# Antibody replacements at the surface of a four helix bundle protein

The target is a four helix bundle protein from the Patescibacteria group: MAQKFRFRNFKVYNDAIDFRSKIKELVRKYFPKEEQYILVDQIIRAVNSIILNIAEGSDRGTDKDFALFLNRAHTSLCEVVSCLDIALSDGYISQSIYDEYVIKSTNLSDQITAFRRKLLTSPQK

The starting Fv, with heavy (HC) and light (LC) chains each numbered sequentially: VH: EVQLQQSGGELAKPGASVKMSCKSSGYDFPSYAMHWAKQAAGAGLEWIGYIYAGKGIIAYNAAFKGKATLAADKSSSTAYMAAAALTSEDSAVYYCARMGSDEDNYWGQGTTLTVSS VL: DVLMTQAPLTLPVSLGDQASISCRSSQALLLGNGENVLEWYLQKPGQSPALLIYKASNRASGVPDRFSGSGSGTDFTLKISRVEAEDLGVYYCFQNMRKPYTFGGGTKLEIK

A model of the two together, with the target as the first chain:
């Protein structure tokens, strides 16, 4: 029998919450006030969507449905990376800072992708 | 406590290859880049590149592409730098370092490579 | 590549003197929030480099307040208000704003 709110025990879920905390810190330090309702809004909504799709997907009726939600989570992570690309291009962050956050994004991407692969290759219950 | 311990000095002949190591402790090795730098005798510092062990993501200074090869072993928390086709111009002290965007900054003690003529 | 040019190459001083070292970058190292992506390192004789200043003007932990960094954009200065024997060595500026990351050529601080 699954534990209530079983997504709370997923490493990927907890790492996504930590990632969001890091993204908020980045935004506070480096993104200009002029971006508050543009780029800041976009990157925060995207990182929230990663977390929420993992949680919602875990409560779907099939592993295929869960895998679809993990793909949505990954698509939202791509949006976060695109926002980082914009921040680098506009001179808000240095190459060194950009590289650090791309690595964090890559680590989370690998977890989502591996989880999705396991769902799609395992016998359906 | 963060520590970076490098392998001992190397003496090599021209044309040979070497591989030096940098063993880290006191932090989550795969989560940070390990940088490498070269300092030839009486010369300044040159950035070689970095490796992220968690994914094997590597960046090279173009000046060292084809000369240096970076690698890492997550299970031993060890970074490696190899150099091939050695010449006397490769004689230097080589450092590994954990460098960041803030004050977090740690350097190994250096590995001296001497390429004899 | 961002070229980092230091002056002077050698700076002879007497203990207690003020010292001033310049670093000029070929490209601006300034971010939109006003932060400069520039560090200063000291390599004492026989030792590894050690961070002194990050973000152009912030002293690293344990660095005495006689060290100060200033400047913005392409022109940066490290000052030592009263040189002590432990300050001798080679000073490097460094940028990680753009790849490849580059050091300045170094300034050797030595006793007259």
């Amino acid at each position: 029998m699954a534990q209530k709110f079983r997504f709370r025990n997923f490493k990927v879920y907890n790492d996504a919450i930590d990632f969001r905390s890091k993204i908020k810190e980045l935004v506070r330090k480096y993104f200009p006030k002029e971006e508050q309702y543009i780029l800041v809004d976009q990157i925060i909504r995207a990182v929230n969507s990663i977390i929420l799709n993992i949680a919602e997907g875990s409560d779907r009726g099939t592993d295929k449905d869960f895998a679809l939600f993990l793909n949505r989570a990954h698509t939202s992570l791509c949006e976060v990376v695109s926002c980082l690309d914009i921040a680098l291009s506009d001179g808000y962050i240095s190459q060194s800072i950009y590289d650090e956050y791309v690595i964090k994004s890559t680590n989370l991407s690998d977890q989502i992708t591996a989880f999705r692969r396991k769902l799609l290759t395992s016998p359906q219950k | 406590e963060v520590q970076l311990q490098q392998s001992g000095g190397e003496l090599a002949k021209p044309g040979a290859s070497v591989k030096m190591s940098c063993k880290s402790s006191g932090y989550d090795f795969p989560s940070y880049a390990m940088h490498w730098a070269k300092q030839a005798a009486g010369a300044g510092l040159e950035w070689i590149g970095y490796i992220y062990a968690g994914k094997g993501i590597i960046a090279y200074n173009a000046a060292f592409k084809g000369k240096a090869t970076l690698a890492a072993d997550k299970s031993s928390s060890t970074a490696y730098m190899a150099a091939a086709a050695l010449t006397s111009e490769d004689s230097a002290v080589y450092y590994c370092a954990r460098m960041g965007s803030d004050e977090d900054n740690y350097w190994g003690q250096g590995t001296t490579l001497t390429v004899s003529s | 590549d961002v070229l980092m040019t230091q002056a002077p190459l050698t700076l002879p001083v007497s203990l207690g003197d003020q010292a001033s070292i310049s670093c000029r970058s070929s490209q601006a190292l300034l971010l939109g929030n006003g932060e400069n992506v520039l560090e200063w390192y000291l390599q004492k004789p026989g030792q590894s480099p050690a961070l002194l200043i990050y973000k152009a003007s912030n002293r690293a932990s344990g660095v005495p307040d006689r060290f100060s960094g200033s400047g913005s954009g392409t022109d940066f200065t490290l000052k030592i208000s009263r040189v002590e024997a432990e300050d001798l060595g080679v000073y490097y500026c460094f940028q990680n704003m753009r790849k490849p990351y580059t050091f300045g050529g170094g300034t050797k601080l030595e006793i007259k």

All structures and outcomes here are computed from predicted binding interfaces, not measured.

## The heavy chain at target E100 and D99

Trial 1. Following HC G100->Q in CDR-H3, the complex is predicted to be more stable. Glycine only grazes target S96 and E100, whereas glutamine lies against E100 and hydrogen bonds to it, plausibly giving that carboxylate a useful partner. Elsewhere, HC I57 reaches target T106 and HC D102 forms a salt bridge with target K29, while HC S101 leaves target I97. This becomes the parent sequence.

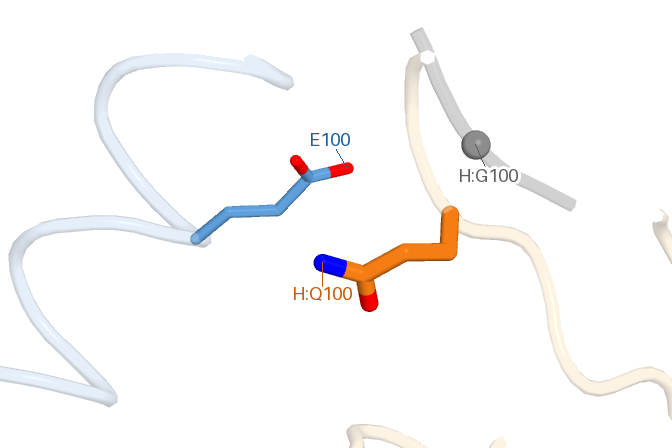
HC G100->Q beside target E100, with the old side chain gray, the new one orange and the target blue. Only one of the repeated predictions is pictured each time, with dashes for its possible hydrogen bonds; the text follows the consensus of the predictions, so the two can differ.

Trial 2. For the HC Y50->H variant, predicted binding persists essentially unchanged. The CDR-H2 tyrosine rests on target D99 and hydrogen bonds to it, while the shorter histidine hardly reaches it. HC Y52 picks up contact with D99, which may compensate. The parent sequence keeps tyrosine.

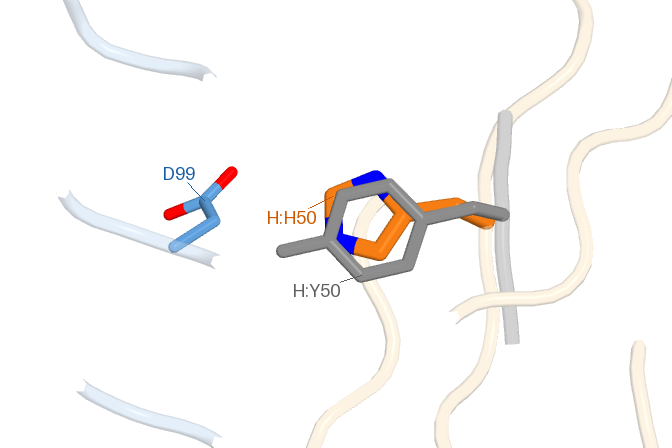
HC Y50->H beside target D99.

## CDR-L1 at target K29 and Y30

Trial 3. For the binder carrying LC N33->D, the modelled association is strongly disfavored relative to the parent sequence. Asparagine hydrogen bonds to the backbone of target K29 and leans on target Y30; aspartate scarcely meets either. The hydrogen bond from HC Q100 to target E100 and the bridge from HC D102 to target K29 also go, although HC Y52 gains contacts. A negative charge may be unwelcome so near a backbone carbonyl. Asparagine stays.

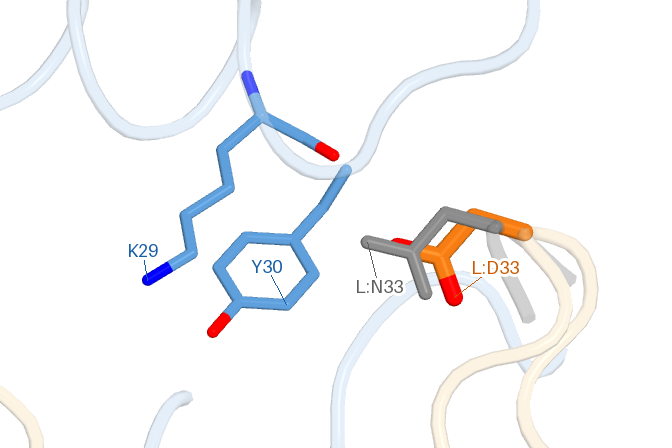
LC N33->D beside target K29 and Y30.

## The target helix from Q95 to D110

Trial 4. As for HC Y52->Q + HC Q100->R + LC M97->H, this binder is predicted to hold the target much more loosely. HC Q52 keeps tyrosine's contact with target I103, bonds to its backbone and reaches target T106. HC R100 trades a hydrogen bond for a salt bridge with target E100, and LC H97 preserves methionine's contacts with target S94 and Q95. These contacts do not explain the loss, and none of the three is kept.

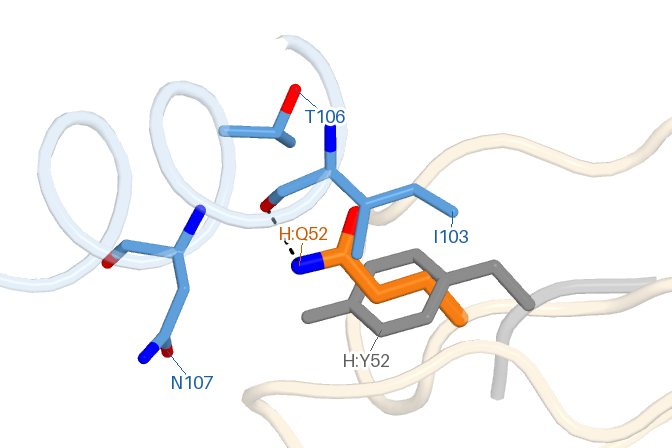
HC Y52->Q beside target I103, T106 and N107.

Trial 5. The way I read the prediction, LC K99->Y in CDR-L3 is a gain for binding. Both residues lie against target Q95, but lysine's salt bridge with target D99 becomes a hydrogen bond. HC K55 also stops resting on target D110. The ring may cover Q95 better while sparing the cost of partly burying a charge. Tyrosine joins the parent sequence.

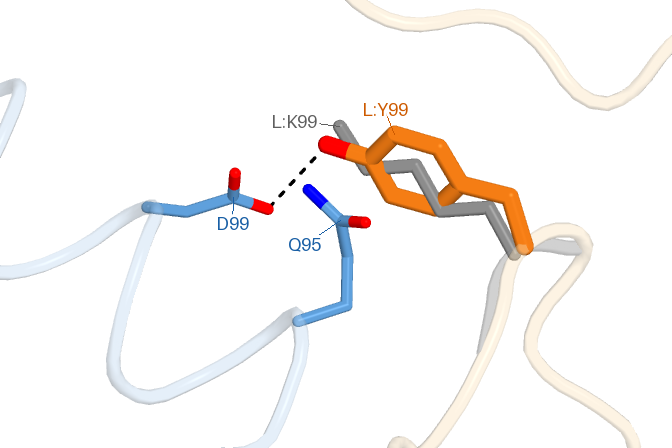
LC K99->Y beside target Q95 and D99.

Trial 6. If we introduce HC A33->G + HC G54->A + LC Y101->F, we can expect steady binding. The heavy chain positions remain at the fringes of target I103 and D110, respectively. Phenylalanine still covers target Q95 and S96 but lacks the hydroxyl that bonds to target D99 and the S96 backbone. HC Y50 also loses its bond to D99. Ring packing may matter more than these bonds, though the combination could hide offsetting effects. The parent sequence stands.

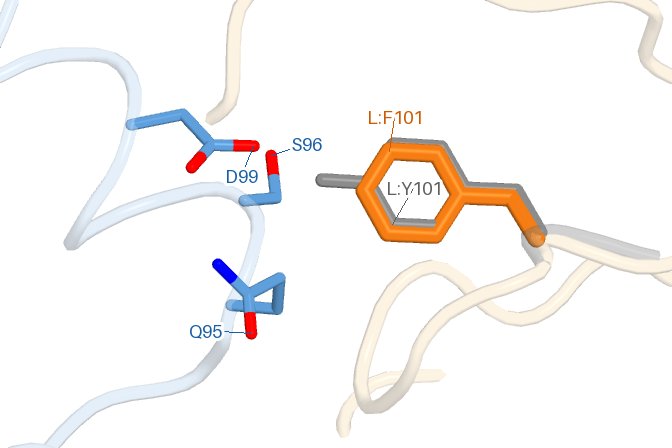
LC Y101->F beside target Q95, S96 and D99.

Trial 7. Following HC A33->Y + HC Y52->N + LC Y101->W, the modelled complex is far less stable. HC Y33 gains contacts with target D99 and I103, but HC N52 gives up target N107, and LC W101 retains only packing against target S96. HC I57, HC Q100 and LC N96 each lose an interaction too. Two bulkier residues may crowd the helix, although no single replacement can be blamed. All are dropped.

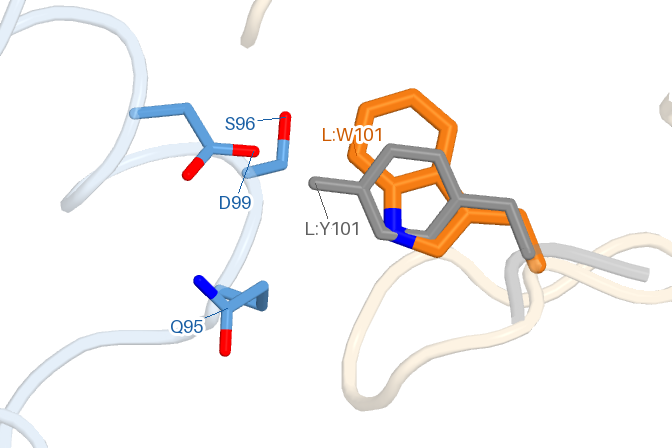
LC Y101->W beside target Q95, S96 and D99.

Trial 8. For the LC N96->D variant, binding is expected to stay about the same. Both CDR-L3 residues make the same packing contact and hydrogen bonds with target S96. Much of that bonding uses the binder's backbone, which may explain why a similarly shaped side chain is tolerated. Asparagine is retained.

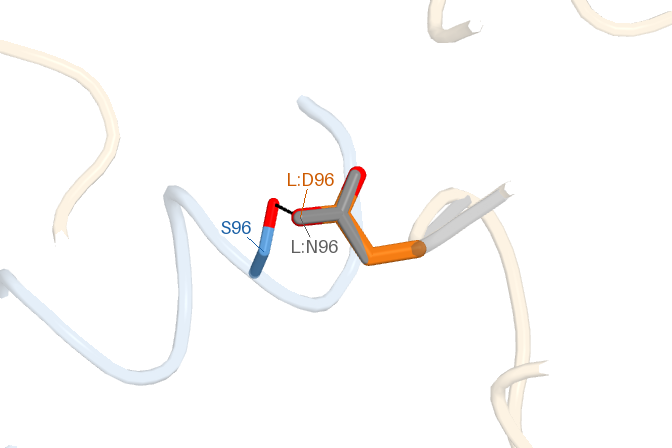
LC N96->D beside target S96.

Trial 9. For the binder carrying HC A33->F in CDR-H1, the computed association is on par with the parent sequence. Alanine only brushes target I103, while phenylalanine spreads over target D99, E100 and I103. However, HC Q100 loses its hydrogen bond to E100, as it does in the trial with tyrosine here, perhaps cancelling the benefit. Alanine stays.

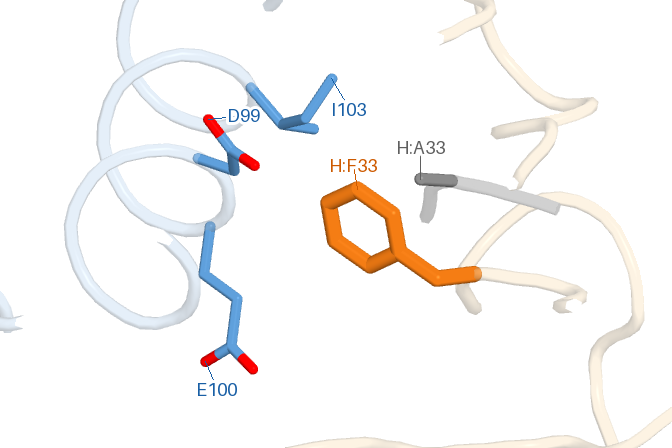
HC A33->F beside target D99, E100 and I103.

## Around target Y30, I97 and N107

Trial 10. Regarding HC S31->H + LC L31->F + LC M97->N, the prediction is much looser binding. HC H31 rests on target N107, which serine hardly reaches, and LC N97 preserves the backbone bond to target Q95. LC F31 keeps target Y30 and S94 but exchanges I93 for I97. The hydrogen bond to Y30 passes from LC E35 to LC K55, while HC Y50 and HC I57 each lose an interaction. The ring may fit this patch less well than leucine, but its effect is not isolated. Nothing is carried forward.

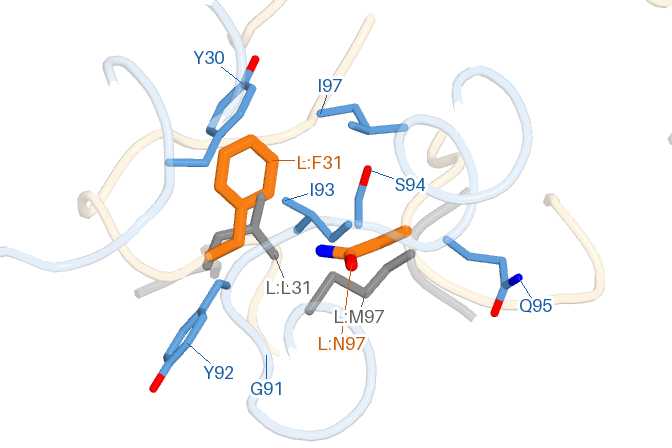
LC L31->F + LC M97->N beside target Y30, G91 through Q95, and I97.

Trial 11. As I see it, HC S101->H in CDR-H3 is a non-event for predicted binding. Histidine reproduces serine's backbone and side-chain hydrogen bonds to target E100 and adds packing against target I97. The extra contact brings no clear benefit, and the parent sequence is unchanged.

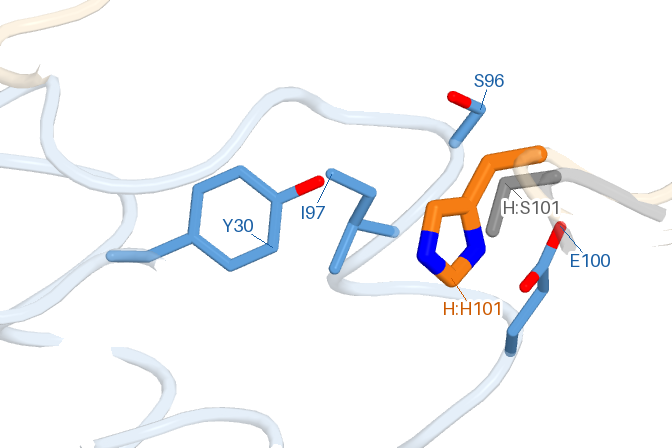
HC S101->H beside target Y30, S96, I97 and E100.

Trial 12. If we introduce HC P30->T + HC S31->K + HC S101->H, we see tighter binding in the prediction. In CDR-H1, proline and serine only skim the target. HC T30 now bonds through its backbone to target N107, and HC K31 forms a salt bridge with target D15 despite the like charge of target K11 nearby. HC H101 lies against target I97 and E100, keeping only the backbone hydrogen bond to the latter. Since histidine alone changes little, the gain probably involves the CDR-H1 pair, whose effects cannot be separated. All three enter the parent sequence.

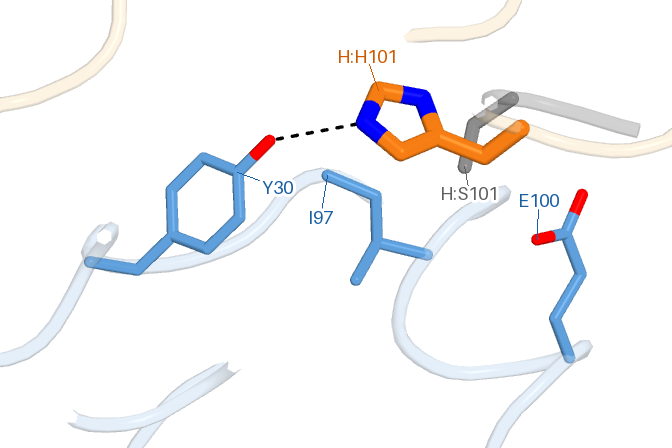
HC S101->H beside target Y30, I97 and E100.

Trial 13. Following HC T30->L + HC Y52->W + LC E35->M, the complex is computed to be much less stable. None of the new residues holds a steady contact. Lost are both heavy chain bonds to target N107, the packing of HC Y52 along the helix, and the hold of LC E35 on target Y30. The binder shifts, bringing HC K55 and HC I57 onto target E100 and breaking the bridge to target D15. Lost polar groups and added bulk may both contribute. The set is discarded.

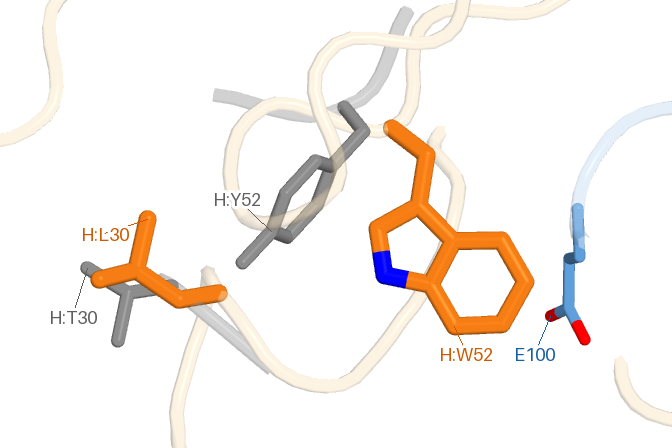
HC Y52->W + HC T30->L with target E100, the old binder laid onto the new pose.

## Polar contacts at target D99, S94 and K29

Trial 14. For the HC T30->D + HC Y50->R + LC V37->N variant, predicted binding deteriorates sharply. HC D30 loses the bond to target N107. HC R50 replaces tyrosine's packing and hydrogen bond at target D99 with a salt bridge, and LC N37 bonds to target S94 where valine packs. HC K55 gains a bridge to target D110, but HC K31 loses target D15 and HC I57 leaves target I103. The new polar contacts apparently fail to repay those losses, and the parent sequence stands.

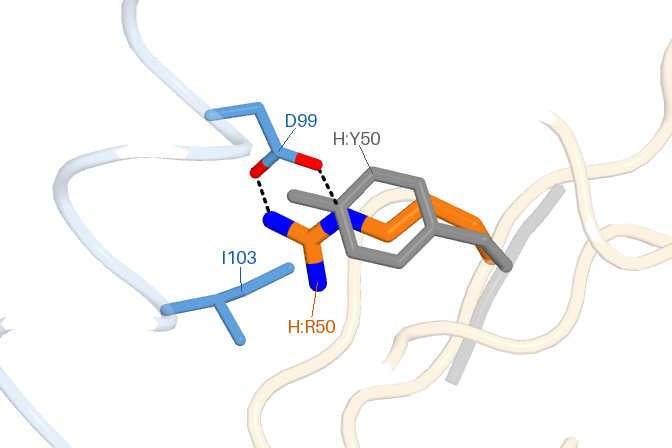
HC Y50->R beside target D99 and I103.

Trial 15. For the binder carrying LC N33->S, the predicted association roughly matches that of the parent sequence. Serine stays against target Y30 but loses the bond to the target K29 backbone. That bond therefore seems dispensable, suggesting that aspartate's penalty here comes from its charge or the lost Y30 packing. Asparagine is kept.

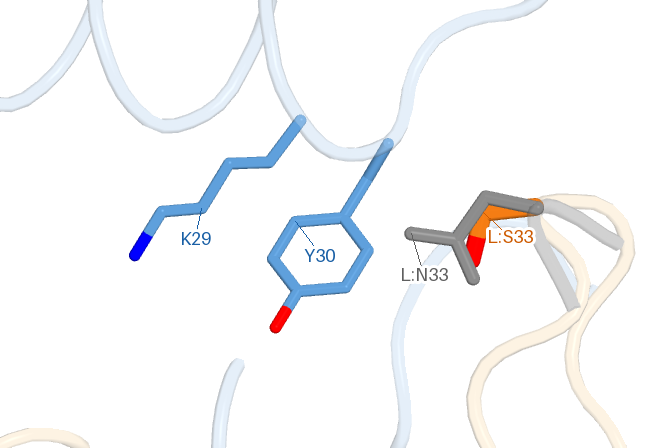
LC N33->S beside target K29 and Y30.

## The whole interface

The best design comes from trial 12 and is predicted, with a confidently modelled interface, to bind far better than the start. It carries HC P30->T + HC S31->K + HC G100->Q + HC S101->H + LC K99->Y.

Its sequence: VH: EVQLQQSGGELAKPGASVKMSCKSSGYDFTKYAMHWAKQAAGAGLEWIGYIYAGKGIIAYNAAFKGKATLAADKSSSTAYMAAAALTSEDSAVYYCARMQHDEDNYWGQGTTLTVSS VL: DVLMTQAPLTLPVSLGDQASISCRSSQALLLGNGENVLEWYLQKPGQSPALLIYKASNRASGVPDRFSGSGSGTDFTLKISRVEAEDLGVYYCFQNMRYPYTFGGGTKLEIK

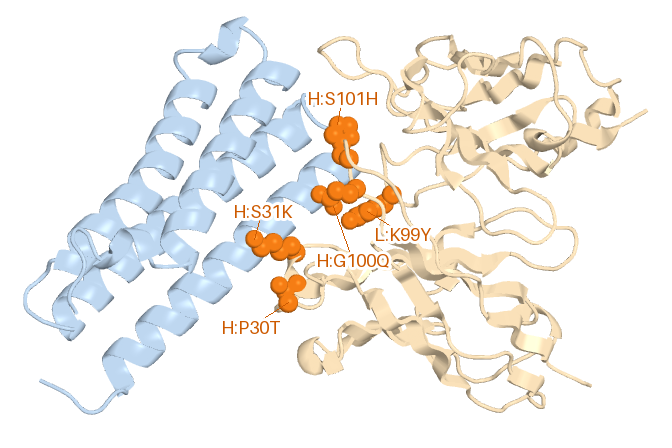
The final complex, with the target pale blue, the binder pale orange and side chains that differ from the start as orange spheres.

The predictions favor neutral hydrogen bond donors that also pack around the target's acidic center: glutamine at HC 100 for target E100, and tyrosine at LC 99 for target Q95 and D99. HC Y52 and HC I57 cover target I103 and T106, while LC Y101 and the CDR-L3 backbone hold target Q95 and S96. On one flank, the favored design keeps aliphatic LC L31 and hydrogen-bonding LC E35 against target Y30. On the other, it pairs HC T30 with target N107 and positively charged HC K31 with target D15.

Histidine at HC 50, phenylalanine at HC 33, serine at LC 33 and aspartate at LC 96 are each tolerated without predicted gain. The clearest thing to avoid is aspartate at LC 33. Tryptophan at HC 52 or LC 101, other replacements of HC Y52, phenylalanine at LC 31 and arginine at HC 50 or HC 100 also warrant caution, though they are disfavored only as parts of combinations.